Nanobody mutations against UPF0346 protein SP_0947

The target was UPF0346 protein SP_0947.

Target sequence: MRKSFYTWLMTERNPKSNSPKAILADLAFEESAFPKHTDDFDEVSRFLEEHASFSFNLGDFDSIWQEYLEH

Starting nanobody, numbered sequentially along the chain: EVQLLESGGGLVQPGGSLRLSCAASGRPISSFSIGWFRQAPGKGREFVATITRLGSGTYYGDSVKGRFTISRDNSKNTAYLQMNSLRAEDTAVYYCAASDFFIPRSNPGKNYDYWGQGTQVTVSS

Structure prediction before any mutation:
């Protein structure tokens, strides 16, 4: 089974970057309720739909997810 | 190019119902969060409703809660606004809008990138 999305995303944190991936990683790190044990696109996407504290680009999220799948 | 086209507007009596449709072209509607807005004569544009891309988030303006229902059917590339218990103050041009963003609950009327031309809804006896 592949690493969870959260576990992979935490390896991608970069506090000096303004990339969408770095921004999403920081959001996930600071959100204690972020799903940490799933590899399911729908589960993470639904979390963001229900709990987003700021706007995040949907296309950027999809690209980040594709990167996760290809890693 | 993304284009949105509203339909289903018209004249209806108070207490009546109407369903607005929003058809997308250029990109599939499944790639967007979808909102409805309205503008009455002499007033600013008012947020009516929004539905998130997967449909797990829906938000309504206070003036329409309990009477209007937003929905989407991605297989038909269409979003809908079901309007029930219509009142004279619901008279407005209704606009469909699409967003490239996750919609924050605290400000669901913000960050819509694409807009339709509007459809007139008139509630009059």
């Amino acid at each position: 089974m592949r690493k969870s999305f959260y576990t992979w995303l935490m390896t991608e944190r970069n506090p000096k970057s303004n990339s969408p991936k770095a921004i999403l990683a920081d959001l996930a790190f600071e959100e204690s309720a972020f799903p940490k044990h799933t590899d399911d696109f729908d589960e993470v996407s639904r979390f963001l739909e229900e709990h987003a504290s700021f706007s995040f680009n949907l296309g950027d999220f999809d690209s980040i997810w594709q990167e996760y799948l290809e890693h | 190019e993304v284009q949105l086209l509203e339909s289903g507007g018209g004249l209806v009596q108070p207490g009546g119902s109407l369903r607005l449709s929003c058809a997308a072209s250029g990109r599939p509607i499944s790639s967007f969060s979808i909102g409805w807005f309205r503008q009455a004569p002499g007033k600013g544009r008012e947020f009516v409703a929004t539905i998130t891309r997967l449909g797990s988030g829906t938000y309504y303006g206070d003036s329409v809660k309990g009477r209007f229902t937003i929905s989407r059917d991605n297989s038909k590339n269409t979003a809908y606004l079901q309007m029930n218990s219509l009142r004279a103050e619901d008279t407005a041009v209704y606009y469909c809008a699409a967003s490239d963003f996750f919609i924050p609950r605290s400000n669901p009327g913000k960050n819509y990138d694409y807009w339709g031309q509007g459809t007139q809804v008139t509630v009059s006896s």

All structures and binding outcomes here are in silico predictions, not measurements.

The first design combined L54K, S99N and R105M. With the starting nanobody as the running best, these sharply lowered predicted affinity for the target. L54, in CDR2, had rested against target S45, R46 and E49, while S99 and R105, in CDR3, had only grazed the target. The mutant could not be placed reliably, so its contacts were unknown. A lysine beside target R46 may have been unfavorable, but no single mutation could be blamed.

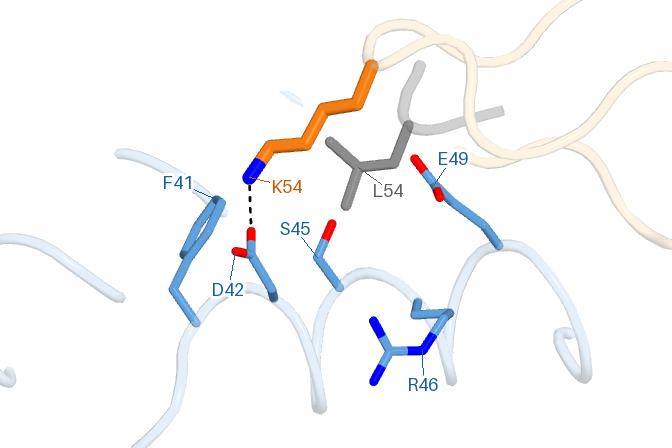
L54K beside target F41, D42, S45, R46 and E49, with the old side chain in gray, the new one in orange and target residues in blue. Dashes in these pictures mark polar contacts in a single prediction; the discussion ignores those that don't recur across predictions.

The F101V substitution in CDR3 greatly reduced predicted affinity. F101 had lain against target F56 and N57. Valine still reached both and also met target S55, so the contacts alone did not explain the drop. A short, branched side chain probably covered this loop less well than an aromatic ring.

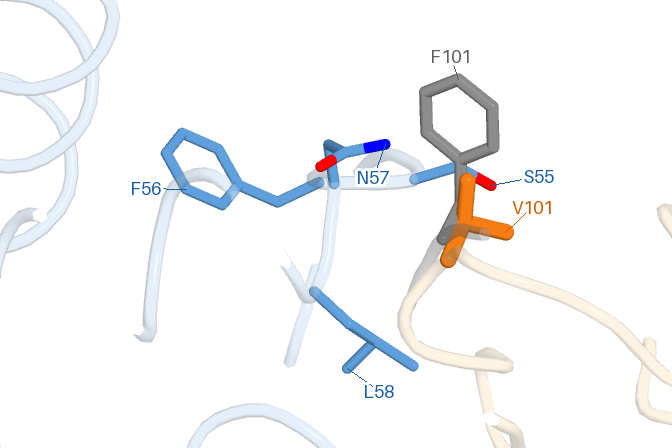
F101V with target S55, F56, N57 and L58.

S56D, when placed in CDR2 of the running best, shifted modelled binding unfavorably. The serine had hydrogen-bonded to target E49 through both backbone and side chain, and had leaned on target E50. Aspartate exchanged all of this for packing and a salt bridge with target R46. The new ion pair apparently did not make up for the lost bonds or for bringing an acid close to two glutamates.

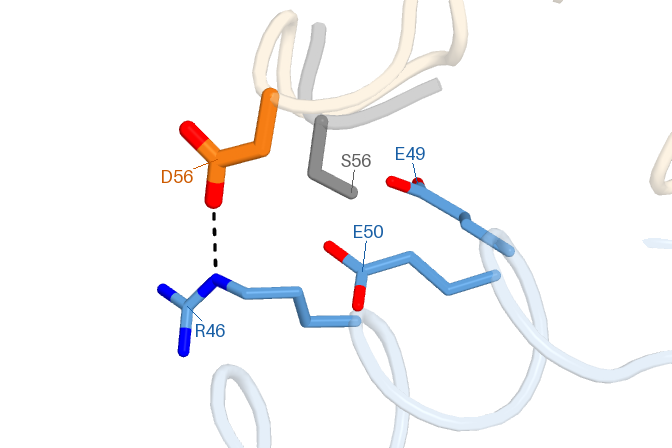
S56D with target R46, E49 and E50.

Against the same baseline, S56H lowered predicted affinity steeply. The histidine left target E49 and E50 altogether, lying against target F41, D62 and W65 and hydrogen-bonding to Q66. Binder R53 also lost its backbone bond to target E49. The nanobody had taken a different pose, which suggested that the ring did not fit where serine had sat.

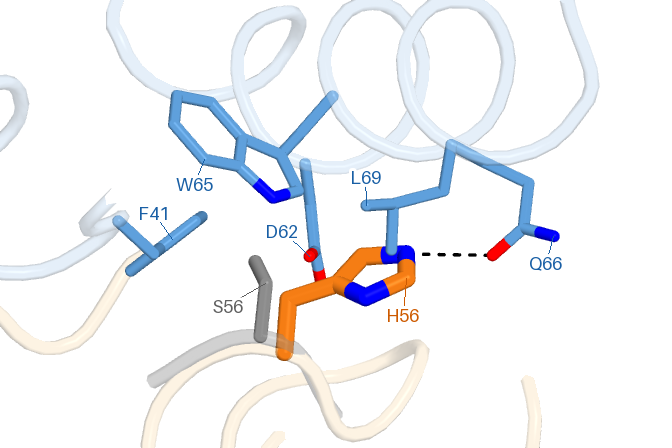
S56H with target F41, D62, W65, Q66 and L69, the old binder overlaid on the new pose.

The T52R substitution, also in CDR2, caused a large reduction in computed affinity. Threonine had packed against target E49 and hydrogen-bonded to it. Arginine bonded to the backbone of E49 and reached E50, but binder S56 lost its backbone bond to E49 and its contact with E50, and binder Y59 lost its bond to the E49 backbone. Although its charge suited this acidic patch, the long side chain seemed to crowd out its neighbors.

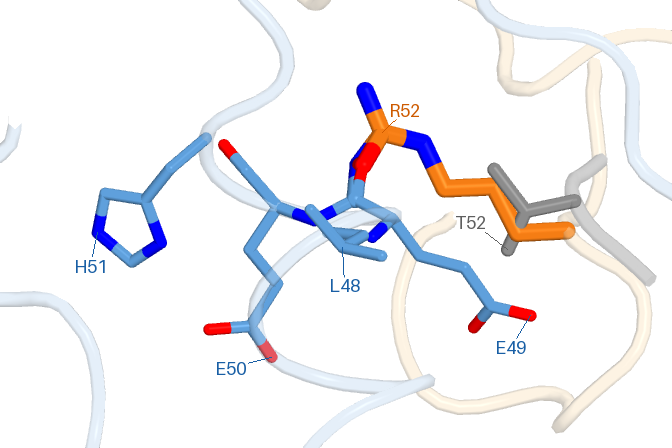
T52R with target L48, E49, E50 and H51.

S33A, L54M and F101W, placed together in the running best, shifted predicted binding favorably. Position 33, in CDR1, was only marginally in contact with target L58 before and after. M54 kept the leucine's contacts, extended to target D42 and added a backbone hydrogen bond to target R46. W101 lay on target F56 and N57, as phenylalanine had. A flexible methionine along the helix and a broader ring on the loop could each have helped, but their effects were not separated. All three were carried forward.

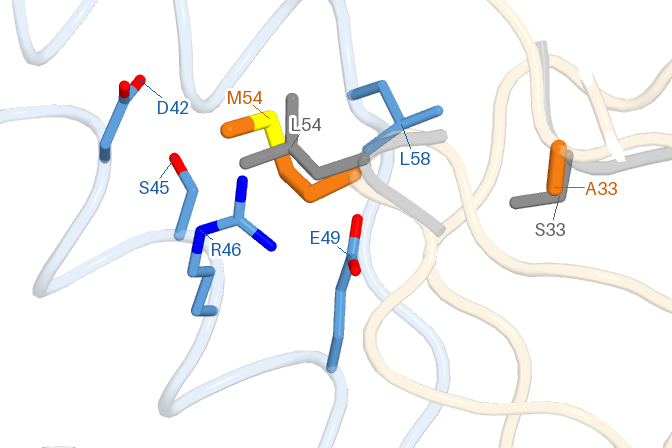
L54M and S33A with target D42, S45, R46, E49 and L58.

With that new running best as the baseline, G57R and R105Q raised predicted affinity. G57, in CDR2, had hardly reached target E49, whereas arginine packed against target E50 and hydrogen-bonded to its backbone. R105 had by then been resting on target H51 and bonding to the backbones of E50 and H51; glutamine gave this up and only brushed target A52. In effect, CDR2 took over the contact with E50 from CDR3. Either mutation could have driven the gain, and both joined the running best.

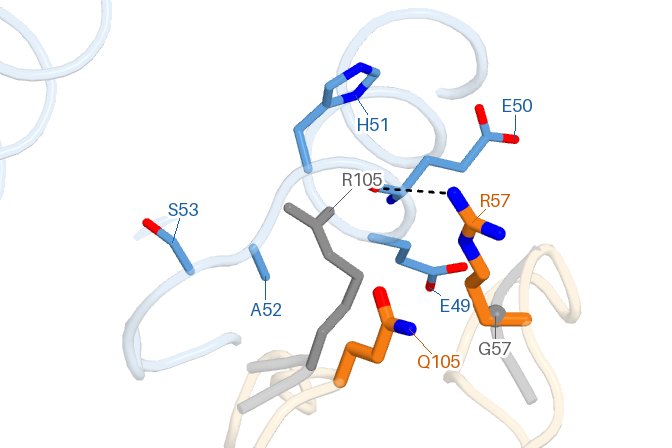
R105Q and G57R with target E49, E50, H51, A52 and S53.

The D100N substitution in CDR3 was about neutral for predicted affinity and was not kept. D100 had used its backbone to hydrogen-bond with target N57 and L58. Asparagine retained the backbone pairing with L58 and lost the bond to N57, suggesting that neither that bond nor the negative charge mattered much.

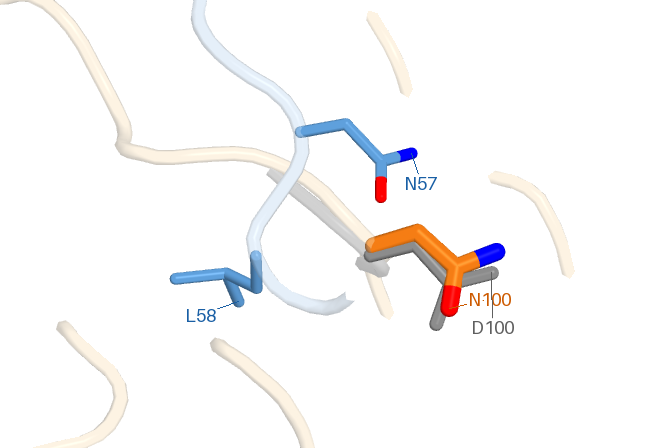
D100N with target N57 and L58.

R53L, G55E and S56A, when placed in the running best, shifted modelled binding strongly for the worse. R53 had formed a salt bridge with target D62, packed on L58 and made a backbone bond to E49. G55 had sat at the edge of target E49, and S56 had hydrogen-bonded to it. No dependable pose emerged for the mutant. Removing a positive charge and a hydroxyl while adding an acid near E49 were all plausible costs, though their shares were unknown.

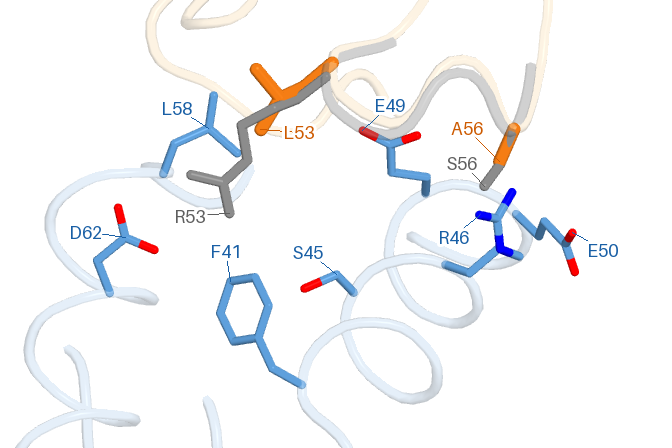
R53L and S56A with target F41, S45, R46, E49, E50, L58 and D62.

Relative to the running best, G55A, D100T and F102Y lowered predicted affinity. A55 remained peripheral to target E49, and T100 kept the backbone bonds to target N57 and L58. F102, in CDR3, had nestled among target L48, E49, F56, L58 and F61 and paired with the backbone of F56. Tyrosine preserved all this and added a hydrogen bond to target S45, so the contacts gave no clear cause. A hydroxyl in a largely nonpolar pocket, or the loss of glycine's flexibility, might have been responsible.

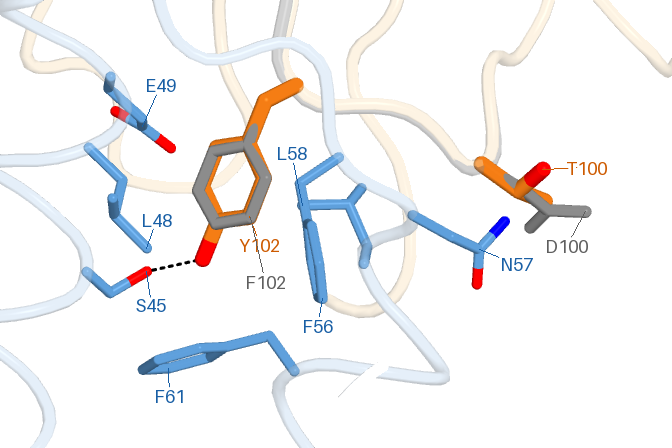
F102Y and D100T with target S45, L48, E49, F56, N57, L58 and F61.

The D100E substitution had essentially no effect on computed affinity, and the running best retained aspartate. Glutamate made the same backbone bonds to target N57 and L58. Like D100N, this suggested that the position worked through its main chain, with some freedom in the side chain.

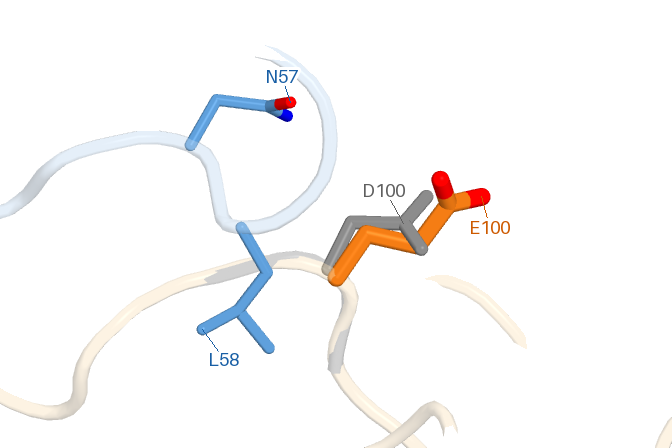
D100E with target N57 and L58.

R53T, introduced into the running best, shifted predicted binding sharply downward. Threonine kept the backbone bond to target E49 and the packing on L58, but could not form the salt bridge with D62. Elsewhere, binder S56 stopped packing on target E49 and binder P104 settled against target S55. The lost ion pair was the likeliest cause, as it called for both the length and the charge of arginine.

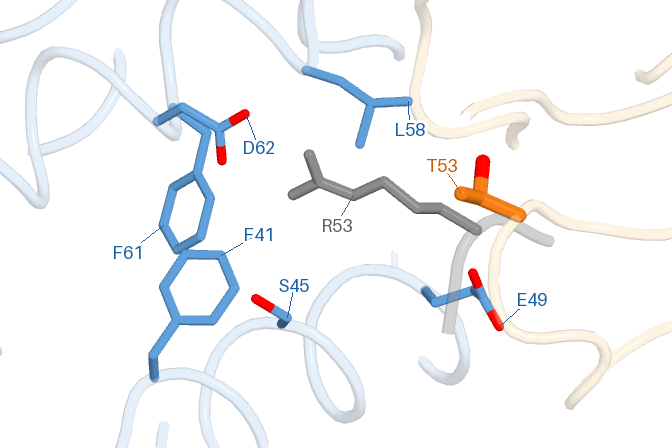
R53T with target F41, S45, E49, L58, F61 and D62.

With the running best as the baseline, P104H raised predicted affinity. This CDR3 proline had only skimmed the target loop from A52 to S55. Histidine packed against target E49, H51, A52 and F54 and hydrogen-bonded to the backbones of L48 and H51, which proline, having no donor, could not do. Binder R57 also gained a salt bridge with target E50. These gains apparently outweighed the loss of binder S56 packing on target E49 and of the contacts from binder W101 and N111 to target S55. H104 was carried forward.

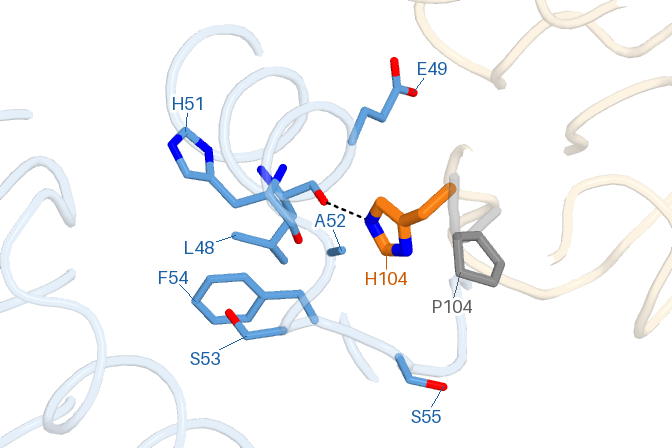
P104H with target L48, E49, H51, A52, S53, F54 and S55.

The paired W101N and H104P substitutions greatly reduced predicted affinity. N101 touched target S55 and F56, where tryptophan had covered F56 and N57. Restoring proline removed the histidine's hydrogen bonds and close packing, and binder R57 lost its salt bridge with target E50. The reversion undid a known gain in the model, while the loss of the ring at 101 may have added to the cost, as F101V had suggested.

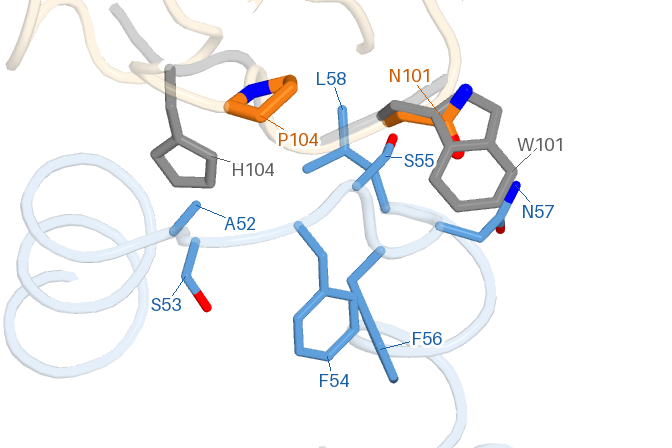
H104P and W101N with target A52, S53, F54, S55, F56, N57 and L58.

S31R and S56N, when placed in the running best, moved modelled binding in an unfavorable direction. Position 31, in CDR1, stayed on the fringe of target L58. N56 kept the backbone bond to target E49, but its side chain bonded to E50 instead of E49. Binder R57 lost its salt bridge with target E50, and binder M54 its backbone bond to target R46. This fitted the earlier signs that serine suited position 56, although a contribution from S31R could not be excluded.

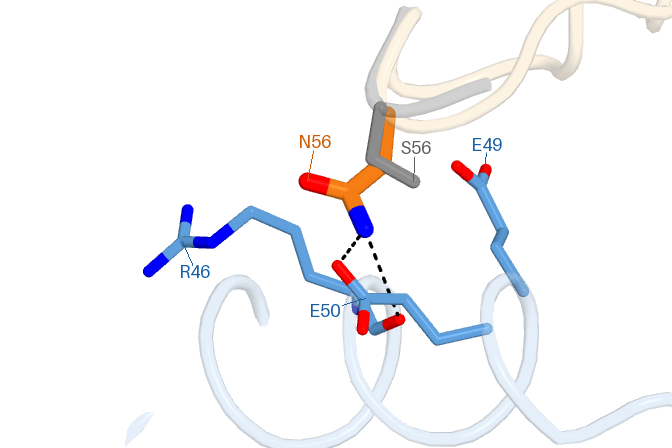
S56N with target R46, E49 and E50.

Measured against the running best in the model, S99D lowered predicted affinity substantially. Neither serine nor aspartate made more than glancing contact with target L58. Farther away, binder R57 lost its salt bridge with target E50, and binder H104 lost its bond to the backbone of target L48 and its packing on E49. The effect therefore looked indirect, perhaps through a change in the shape of CDR3.

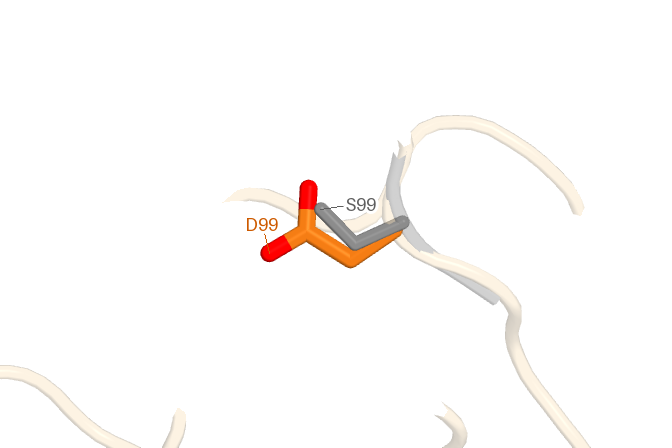
S99D, with no target residue near enough to be drawn.

The best design overall carried S33A, L54M, G57R, F101W, P104H and R105Q. It had a confidently modelled interface and was predicted to bind far better than the starting nanobody.

Final sequence: EVQLLESGGGLVQPGGSLRLSCAASGRPISSFAIGWFRQAPGKGREFVATITRMGSRTYYGDSVKGRFTISRDNSKNTAYLQMNSLRAEDTAVYYCAASDWFIHQSNPGKNYDYWGQGTQVTVSS

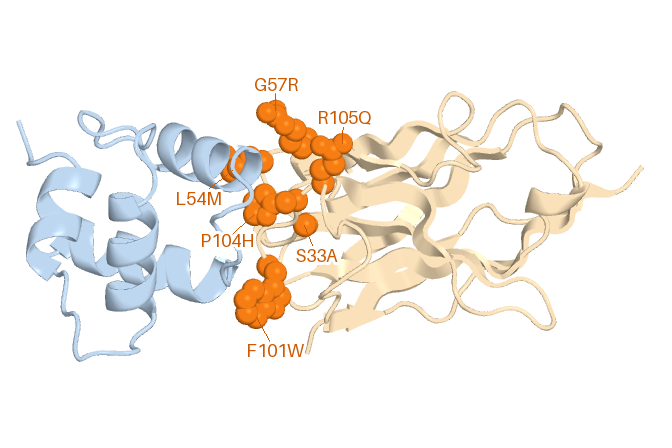
The final complex, with the target in pale blue, the binder in pale orange and side chains that differ from the start as orange spheres.

Overall, the predictions favored a binder that surrounded target E49 with CDR2 and laid CDR3 along the target loop from H51 to N57. In CDR2, they favored small hydroxyl side chains at T52 and S56 to bond with target E49, and arginine at 53 to reach target D62. Methionine at 54 along the target helix and arginine at 57 beside target E50 also belonged to the preferred design, though each arrived with other mutations. In CDR3, they favored a large aromatic at 101 over target F56 and N57, phenylalanine at 102 in the pocket lined by target L48, F56, L58 and F61, and histidine at 104 to bond with the backbones of target L48 and H51. Position 100 paired with target L58 through its backbone and accepted aspartate, asparagine or glutamate.

The predictions disfavored a bulky residue at 52, larger or acidic residues at 56, loss of the arginine at 53, small side chains at 101 and aspartate at 99. A new hydrogen bond or salt bridge did not ensure better predicted binding, particularly when it came at the expense of the bonds around target E49.